The target is phosphoribosyl-ATP pyrophosphatase from Alphaproteobacteria.

Target sequence: MSDSLHRLHAAVLDARHRDPARSRTAKLFADGLPKIAKKVAEEAIELSLEALQRDREAAIRESADLIYNLTVLWAALDIAPTEVWGELDRRERLYGIAEKLPKGGGARRRRQARQPALTLAPLPR

Starting nanobody, numbered sequentially: QVQLVESGGGLVQAGGSLRLSCAASGFTDDILFMAWYRQAPGKEREWVAAINVRKGTTRYADSVKGRFTISRDNAKNTVYLQMNSLKPEDTAVYYCNVIIFSDSLGLGFYWGQGTQVTVSA

In silico complex, binder last:
């Protein structure tokens, strides 16, 4: 186990089966996907406000709250954190910094045995 | 339909106080945040204050911290901005902003029409 995100994901999966009256995580799963999505949106907005205040300590705490709620959301969608990090790695390989390009265009990518013979592909729509 | 109505603006001398109100009606979804923004002539609209409806926590721009207080009436969807120790640089149109979450549509952002605040030297 290499980092705290993997431990958090494992803890979130374990908490899914706990008593909702005694586990906040279990309650989120019992409430369902719309409520989980709402929590993610709320924490993201709160983090943005803390950034506008330049409140570093609050931003650290709220970033942790946001990441927690993201792991609950991912679990509700049967997404593992490694799949999200895999997408970041894909963008880095194709575009350098993990940037999102505008929709609508580009060339198909052809795989070769050697890096970096690949032509960059546009972002998916 | 949804409406945001600001009131309480006006002309006041420097050092004075005003209280703005924003009555939110017609919202059927959860309100996540209520906020105030302002726009002075020739400038971009800037954030002033916000309240997290669920937590009750308040946040303020540095330029108004300690002078302005955002609050909410628990029985109504009404947000207030108490503005004390007003300065000429507080002169602007003040806008109410509401952020909602719809289970079917996700985030929604709504703006009022604004109320003028003028602070004379």
């Amino acid at each position: 186990m290499s980092d705290s995100l993997h431990r958090l994901h494992a803890a979130v999966l374990d908490a899914r089966h706990r008593d909702p009256a005694r586990s906040r995580t279990a309650k989120l799963f019992a409430d369902g996907l719309p409520k989980i999505a709402k929590k993610v949106a709320e924490e993201a907005i709160e983090l943005s406000l803390e950034a506008l205040q330049r409140d570093r300590e609050a931003a650290i705490r709220e970033s942790a709250d946001l990441i927690y709620n993201l792991t609950v959301l991912w679990a509700a969608l049967d997404i593992a954190p490694t799949e999200v990090w895999g997408e970041l790695d894909r963008r880095e390989r194709l575009y350098g910094i993990a940037e999102k390009l505008p929709k609508g265009g580009g060339a198909r990518r052809r795989r070769q045995a050697r890096q970096p013979a690949l032509t960059l592909a546009p972002l998916p729509r | 339909q949804v409406q945001l109505v600001e009131s309480g603006g006006g002309l006041v001398q420097a050092g004075g106080s005003l209280r703005l109100s924003c009555a939110a009606s017609g919202f059927t979804d959860d309100i996540l945040f209520m906020a105030w923004y302002r726009q002075a002539p020739g400038k971009e609209r800037e954030w002033v204050a916000a309240i997290n409806v669920r937590k009750g926590t308040t946040r303020y721009a540095d330029s108004v911290k300690g002078r302005f207080t955002i609050s909410r009436d628990n029985a109504k969807n009404t947000v207030y901005l108490q503005m004390n120790s007003l300065k000429p640089e507080d002169t602007a149109v003040y806008y109410c902003n509401v952020i909602i979450f719809s289970d079917s549509l996700g985030l929604g952002f709504y703006w009022g029409q604004g109320t003028q605040v003028t602070v004379s030297a």

All structures and binding outcomes here are computed predictions, not measurements.

The first step is F101Y, in the binder's CDR3. Versus the starting design, it is predicted to bind about equally well. F101 rests against the target's A37, K38 and A41. Tyrosine keeps A37 and K38 but trades A41 for a hydrogen bond to the backbone of target P34, while binder D103 gains a salt bridge to target K35. These changes may offset one another, and F101 stays.

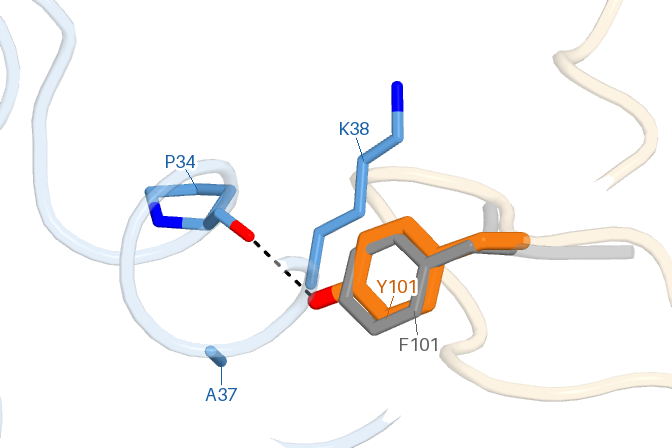
F101Y near target P34, A37 and K38, with the old binder laid onto the new pose, the old side chain gray, the new one orange and target residues blue. Here and below, any dashes link polar atoms that lie close in one sampled model; the text goes by what most predictions agree on, which may be fewer bonds.

The verdict on D30E, in CDR1, is essentially unchanged predicted binding. Aspartate both lies against target K38 and forms a salt bridge with it, whereas glutamate keeps only the bridge. The extra reach seems to offer nothing, so D30 stays.

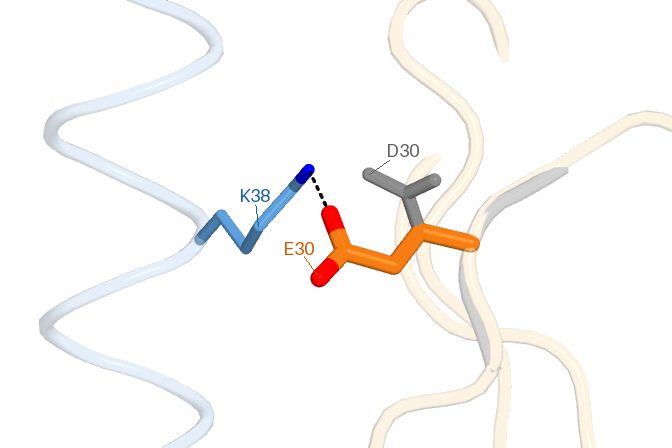
D30E beside target K38, with the old binder laid onto the new pose.

For F33E, also in CDR1, the computed result is a large loss in binding. F33 covers target E42, I45, E46 and L49, and the variant cannot be placed reliably on the target. A likely cause is that glutamate removes the hydrophobic cover from I45 and L49 while bringing a negative charge toward two acids. F33 stays.

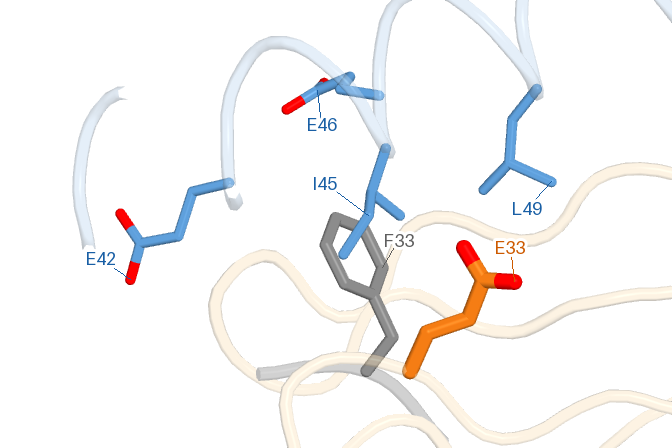
F33E with target E42, I45, E46 and L49.

With T57R in CDR2, the starting design is expected to be outperformed. Threonine only grazes target E46, but arginine reaches target E50 and E62 and forms salt bridges with both. The pose shifts: binder K55 gains a bridge to target E46, and the backbone of binder Y60 hydrogen-bonds to target Q53. Binder R59 picks up target E62, giving up its bridge to D55 and its hydrogen bond to Q53. A long cation appears to suit this acidic patch, and T57R is carried forward.

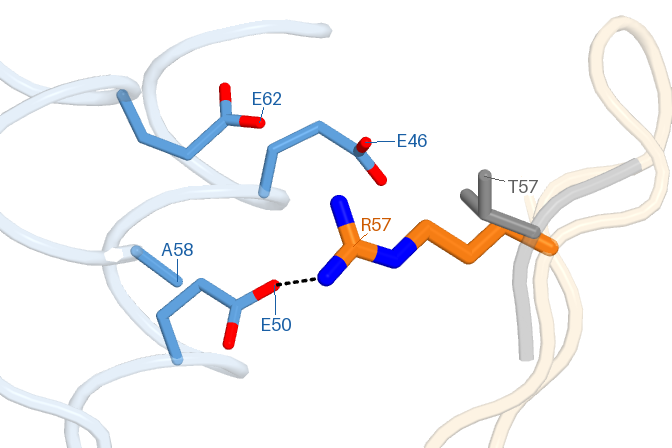
T57R with target E46, E50, A58 and E62.

Versus the best design so far, N52Y in CDR2 is predicted to bind far worse. Asparagine hydrogen-bonds to target E42 and E46, and with tyrosine no dependable binding arrangement emerges. The ring is probably too bulky for a site that a compact amide serves well. N52 is kept.

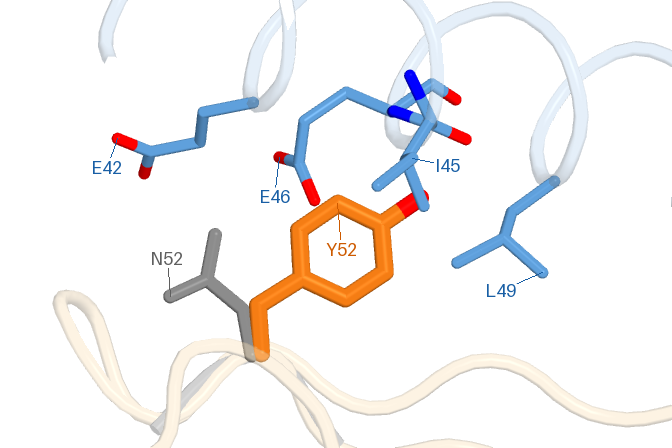
N52Y laid onto the earlier design's pose, near target E42, I45, E46 and L49.

The verdict on F101I and L107F, made together in CDR3, is sharply reduced predicted binding. Binder F101 and L107 both lean on target A41, with F101 also meeting A37 and K38. The double variant has no trustworthy pose. Losing one ring or crowding in another could be responsible, but this step cannot separate the two. Neither mutation is kept.

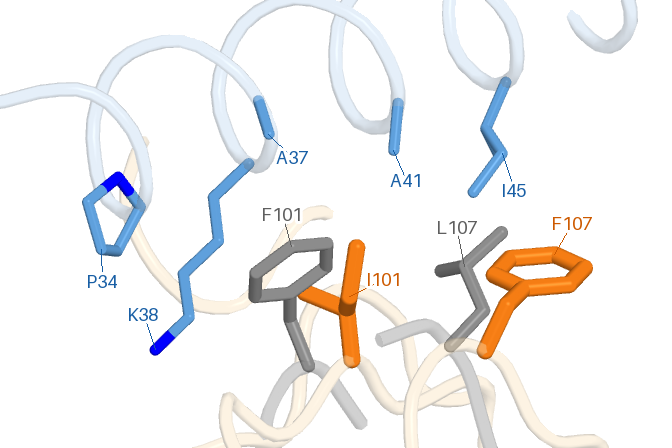
F101I and L107F with target P34, A37, K38, A41 and I45.

For R59N in CDR2, the modelled result is a loss in binding relative to the best design so far. Arginine lies along target E46, L49, E50 and Q53 and forms salt bridges with E46, E50 and E62. Asparagine still touches L49 and Q53 and hydrogen-bonds to E50 and Q53, but those bridges vanish, as does the one from binder K55 to target E46. Neutral hydrogen bonds seem a poor substitute for charge here, and R59 stays.

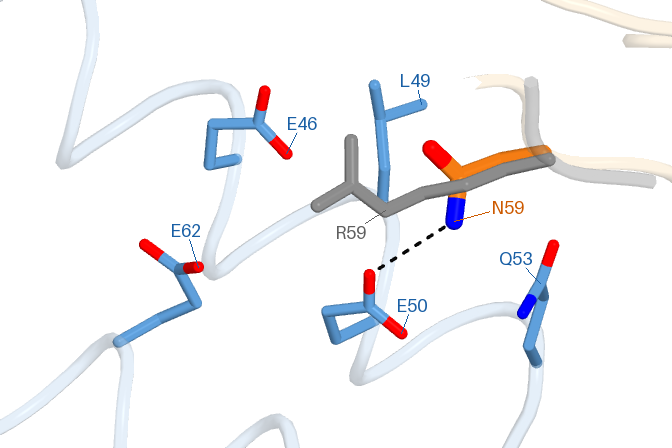
R59N with target E46, L49, E50, Q53 and E62.

When F101Y is made again, now alongside T57R, the best design so far is expected to be roughly matched. Tyrosine once more keeps target A37 and K38 and exchanges A41 for a hydrogen bond to the P34 backbone. The hydroxyl appears tolerated without being useful in either background, so it is not adopted.

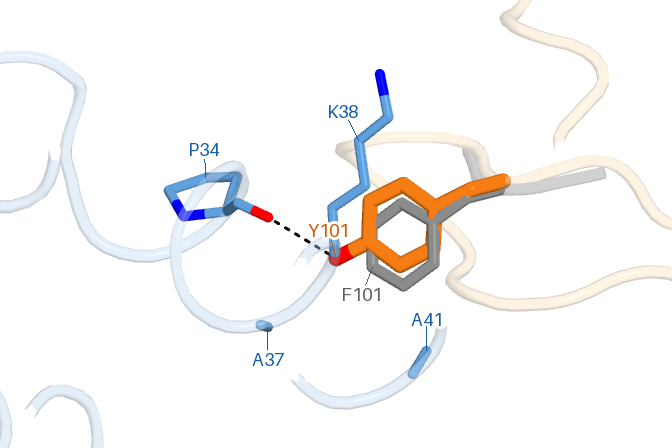
F101Y with target P34, A37, K38 and A41.

Compared with the best design so far, A50L in CDR2 is predicted to bind worse. Both side chains touch target L49, but with leucine the pose shifts and the binder's framework W47 loses target L49, L52 and Q53. New contacts, from binder D30, R54 and F109 to target K35, E43 and P122 respectively, do not compensate. The larger side chain probably wedges W47 away, and A50 stays.

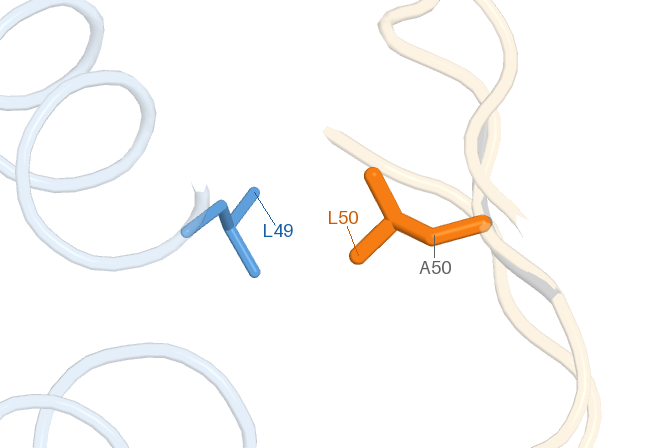
A50L beside target L49, with the old binder laid onto the new pose.

The verdict on L32M in CDR1 together with R54G in CDR2 is improved predicted binding. Methionine keeps leucine's contact with target K38 and extends to E42. Binder R54 pairs with target E42 but sits near the like charge of target K39. Glycine makes no lasting contact, and binder K55 inherits both the bridge and the nearness to K39. Broader packing or less crowding of positive charge could explain the gain, though neither mutation can be credited alone. Both are carried forward.

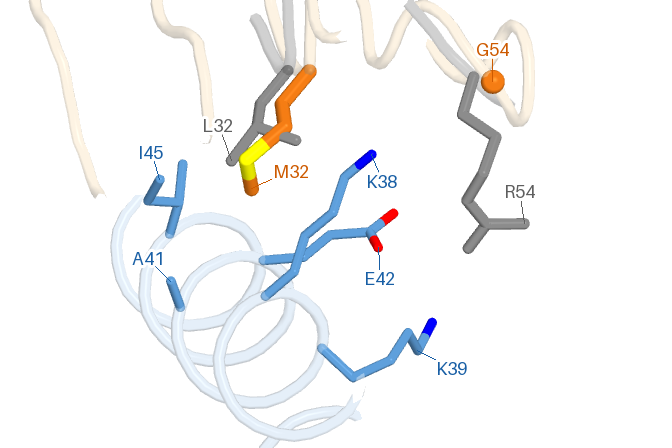
L32M and R54G with target K38, K39, A41, E42 and I45.

For D30S in CDR1, computed binding is about level with the best design so far. By now D30 only brushes target K38, and serine has no persistent contact at all. There seems to be little to lose in this background, and D30 is retained.

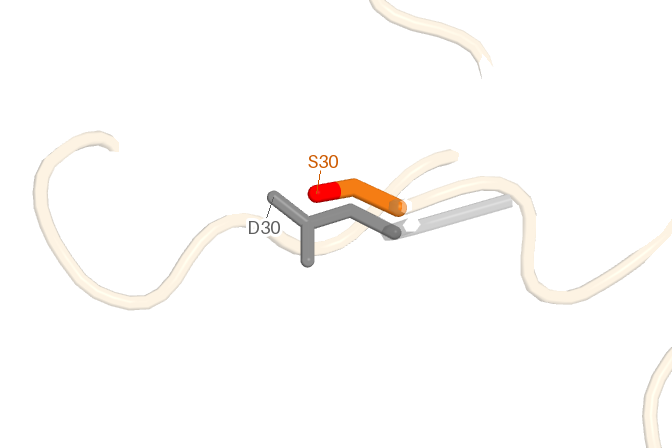
D30S with the old binder laid onto the new pose and no target residue close enough to draw.

If F101E is made in CDR3, the best design so far is expected to remain the better binder by a wide margin. The ring that meets target A37, K38 and A41 is gone, and no convincing pose is found. Although K38 offers an opposite charge, the two alanines and the lysine's hydrocarbon stem probably call for a nonpolar face. The mutation is dropped.

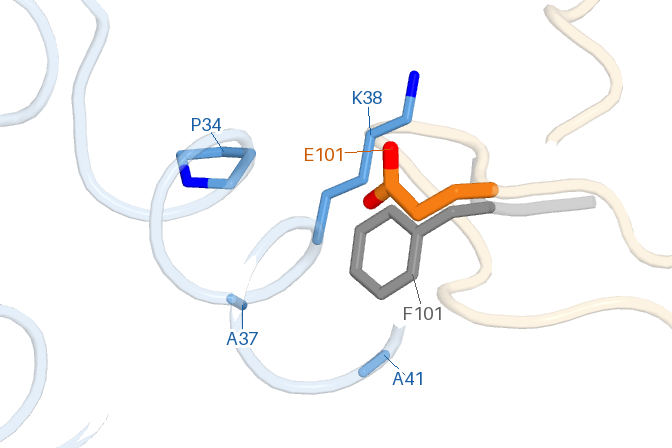
F101E laid onto the earlier design's pose, near target P34, A37, K38 and A41.

Versus the best design so far, D103N in CDR3 is predicted to bind about equally well. Asparagine preserves the contact with target P34 but loses the salt bridge to target K35. That bridge apparently contributes little, as is common for charge pairs open to water. D103 stays.

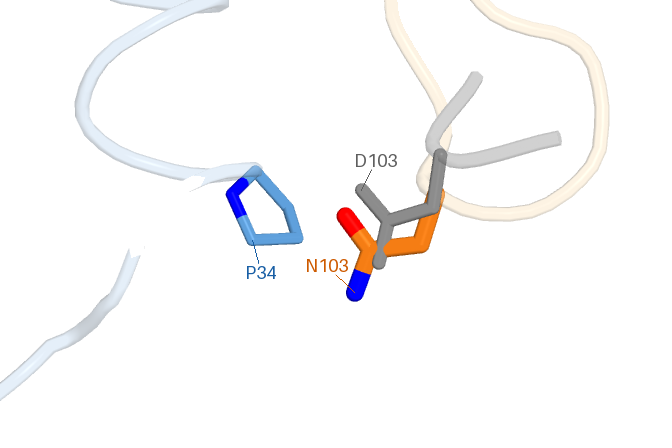
D103N beside target P34, with the old binder laid onto the new pose.

The verdict on F101L is greatly reduced predicted binding. Whereas phenylalanine sits against target A37, K38 and A41, the leucine variant has no reliable placement. Hydrophobicity alone therefore seems insufficient, perhaps because a branched side chain cannot reproduce a broad, flat ring. Leucine is not adopted.

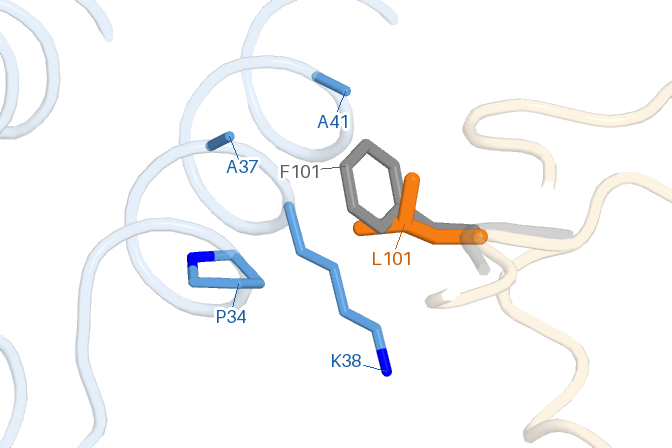
F101L laid onto the earlier design's pose, near target P34, A37, K38 and A41.

For F101S, the modelled result is a large loss in binding relative to the best design so far. Serine retains target K38 but loses A37 and A41. Farther away, binder W47 loses target Q53 and binder R59 loses target E62, although binder D30 gains a bridge to K38. A small polar group probably leaves this patch underfilled, and the mutation is dropped.

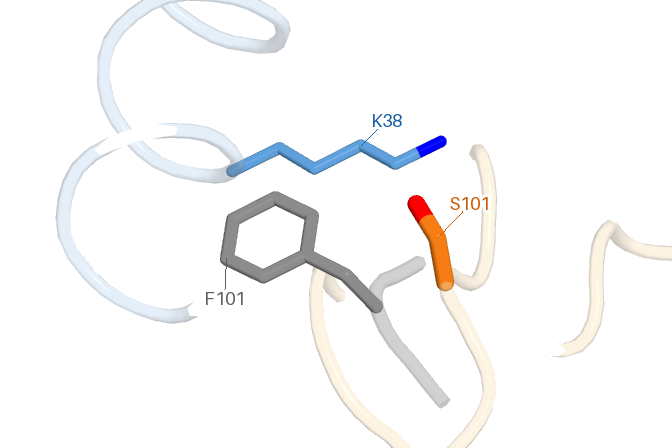
F101S beside target K38, with the old binder laid onto the new pose.

With F101W, the best design so far is expected to be outperformed. Tryptophan meets the same target residues as phenylalanine, A37, K38 and A41, and binder D30 gains salt bridges to target K35 and K38. The wider ring plausibly covers the patch more fully, which fits the tolerance of tyrosine and the losses with every nonaromatic replacement. The new bridges may also help. F101W is carried forward.

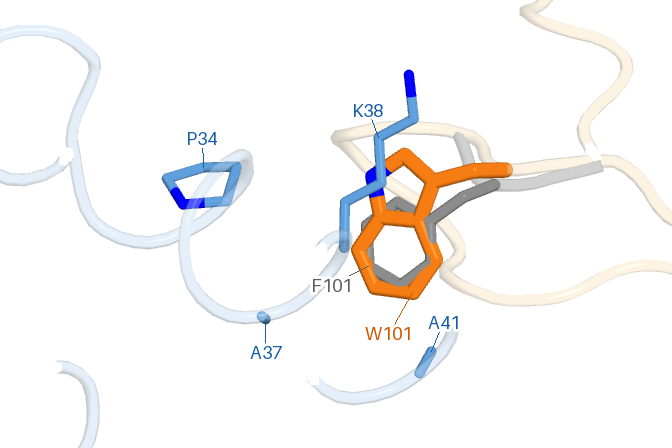
F101W with target P34, A37, K38 and A41.

Against the best design so far, K55R combined with R57Y in CDR2 is predicted to bind worse. Binder K55 bridges target E42, E43 and E46, while arginine keeps only E43 and remains near target K39. Binder R57 bridges target E50 and E62, while tyrosine merely skims E46. Both mutations remove charge pairs, which likely explains the loss, though their shares are unknown. Neither is kept.

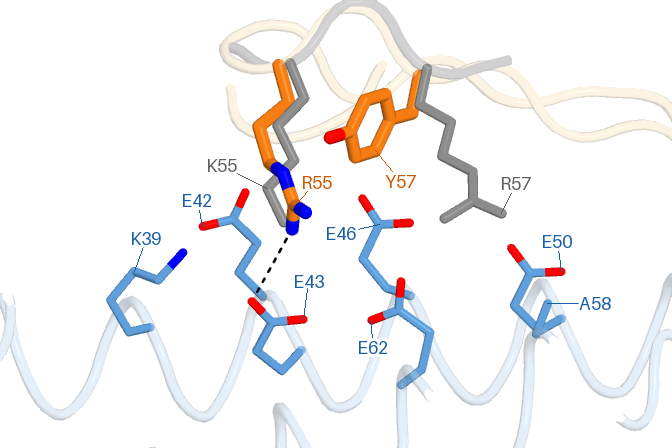
K55R and R57Y with target K39, E42, E43, E46, E50 and E62.

The best design overall carries L32M, R54G, T57R and F101W. It is predicted to bind far better than the starting nanobody, with moderate confidence in the modelled interface.

Final sequence: QVQLVESGGGLVQAGGSLRLSCAASGFTDDIMFMAWYRQAPGKEREWVAAINVGKGRTRYADSVKGRFTISRDNAKNTVYLQMNSLKPEDTAVYYCNVIIWSDSLGLGFYWGQGTQVTVSA

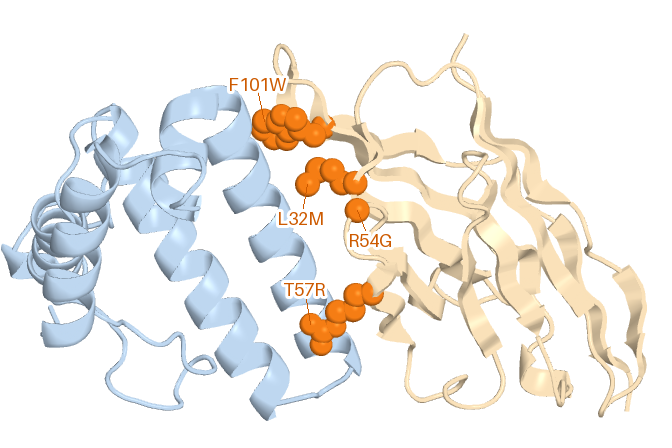
The whole final complex, with the target pale blue, the binder pale orange and the side chains that differ from the start as orange spheres.

On this helical target surface, the predictions favor aromatic packing combined with long positive side chains. Binder position 101 needs a ring against target A37, K38 and A41, with tryptophan ahead of phenylalanine and tyrosine, and binder F33 covers target I45 and L49. Arginines at binder 57 and 59 suit the acidic patch around target E50 and E62. Binder K55 serves target E42, E43 and E46, although its role is not isolated, and binder M32 and G54 are supported only as a pair.

The predictions also favor keeping the binder's A50 and N52 compact, which appears to leave W47 and the hydrogen bonds to target E42 and E46 in place. The substitutions tried at binder 30 and 103 make little difference. The changes they disfavor are added bulk at 50 or 52, an acid at 33, loss of positive charge facing target E50 and E62, and a nonaromatic side chain at 101.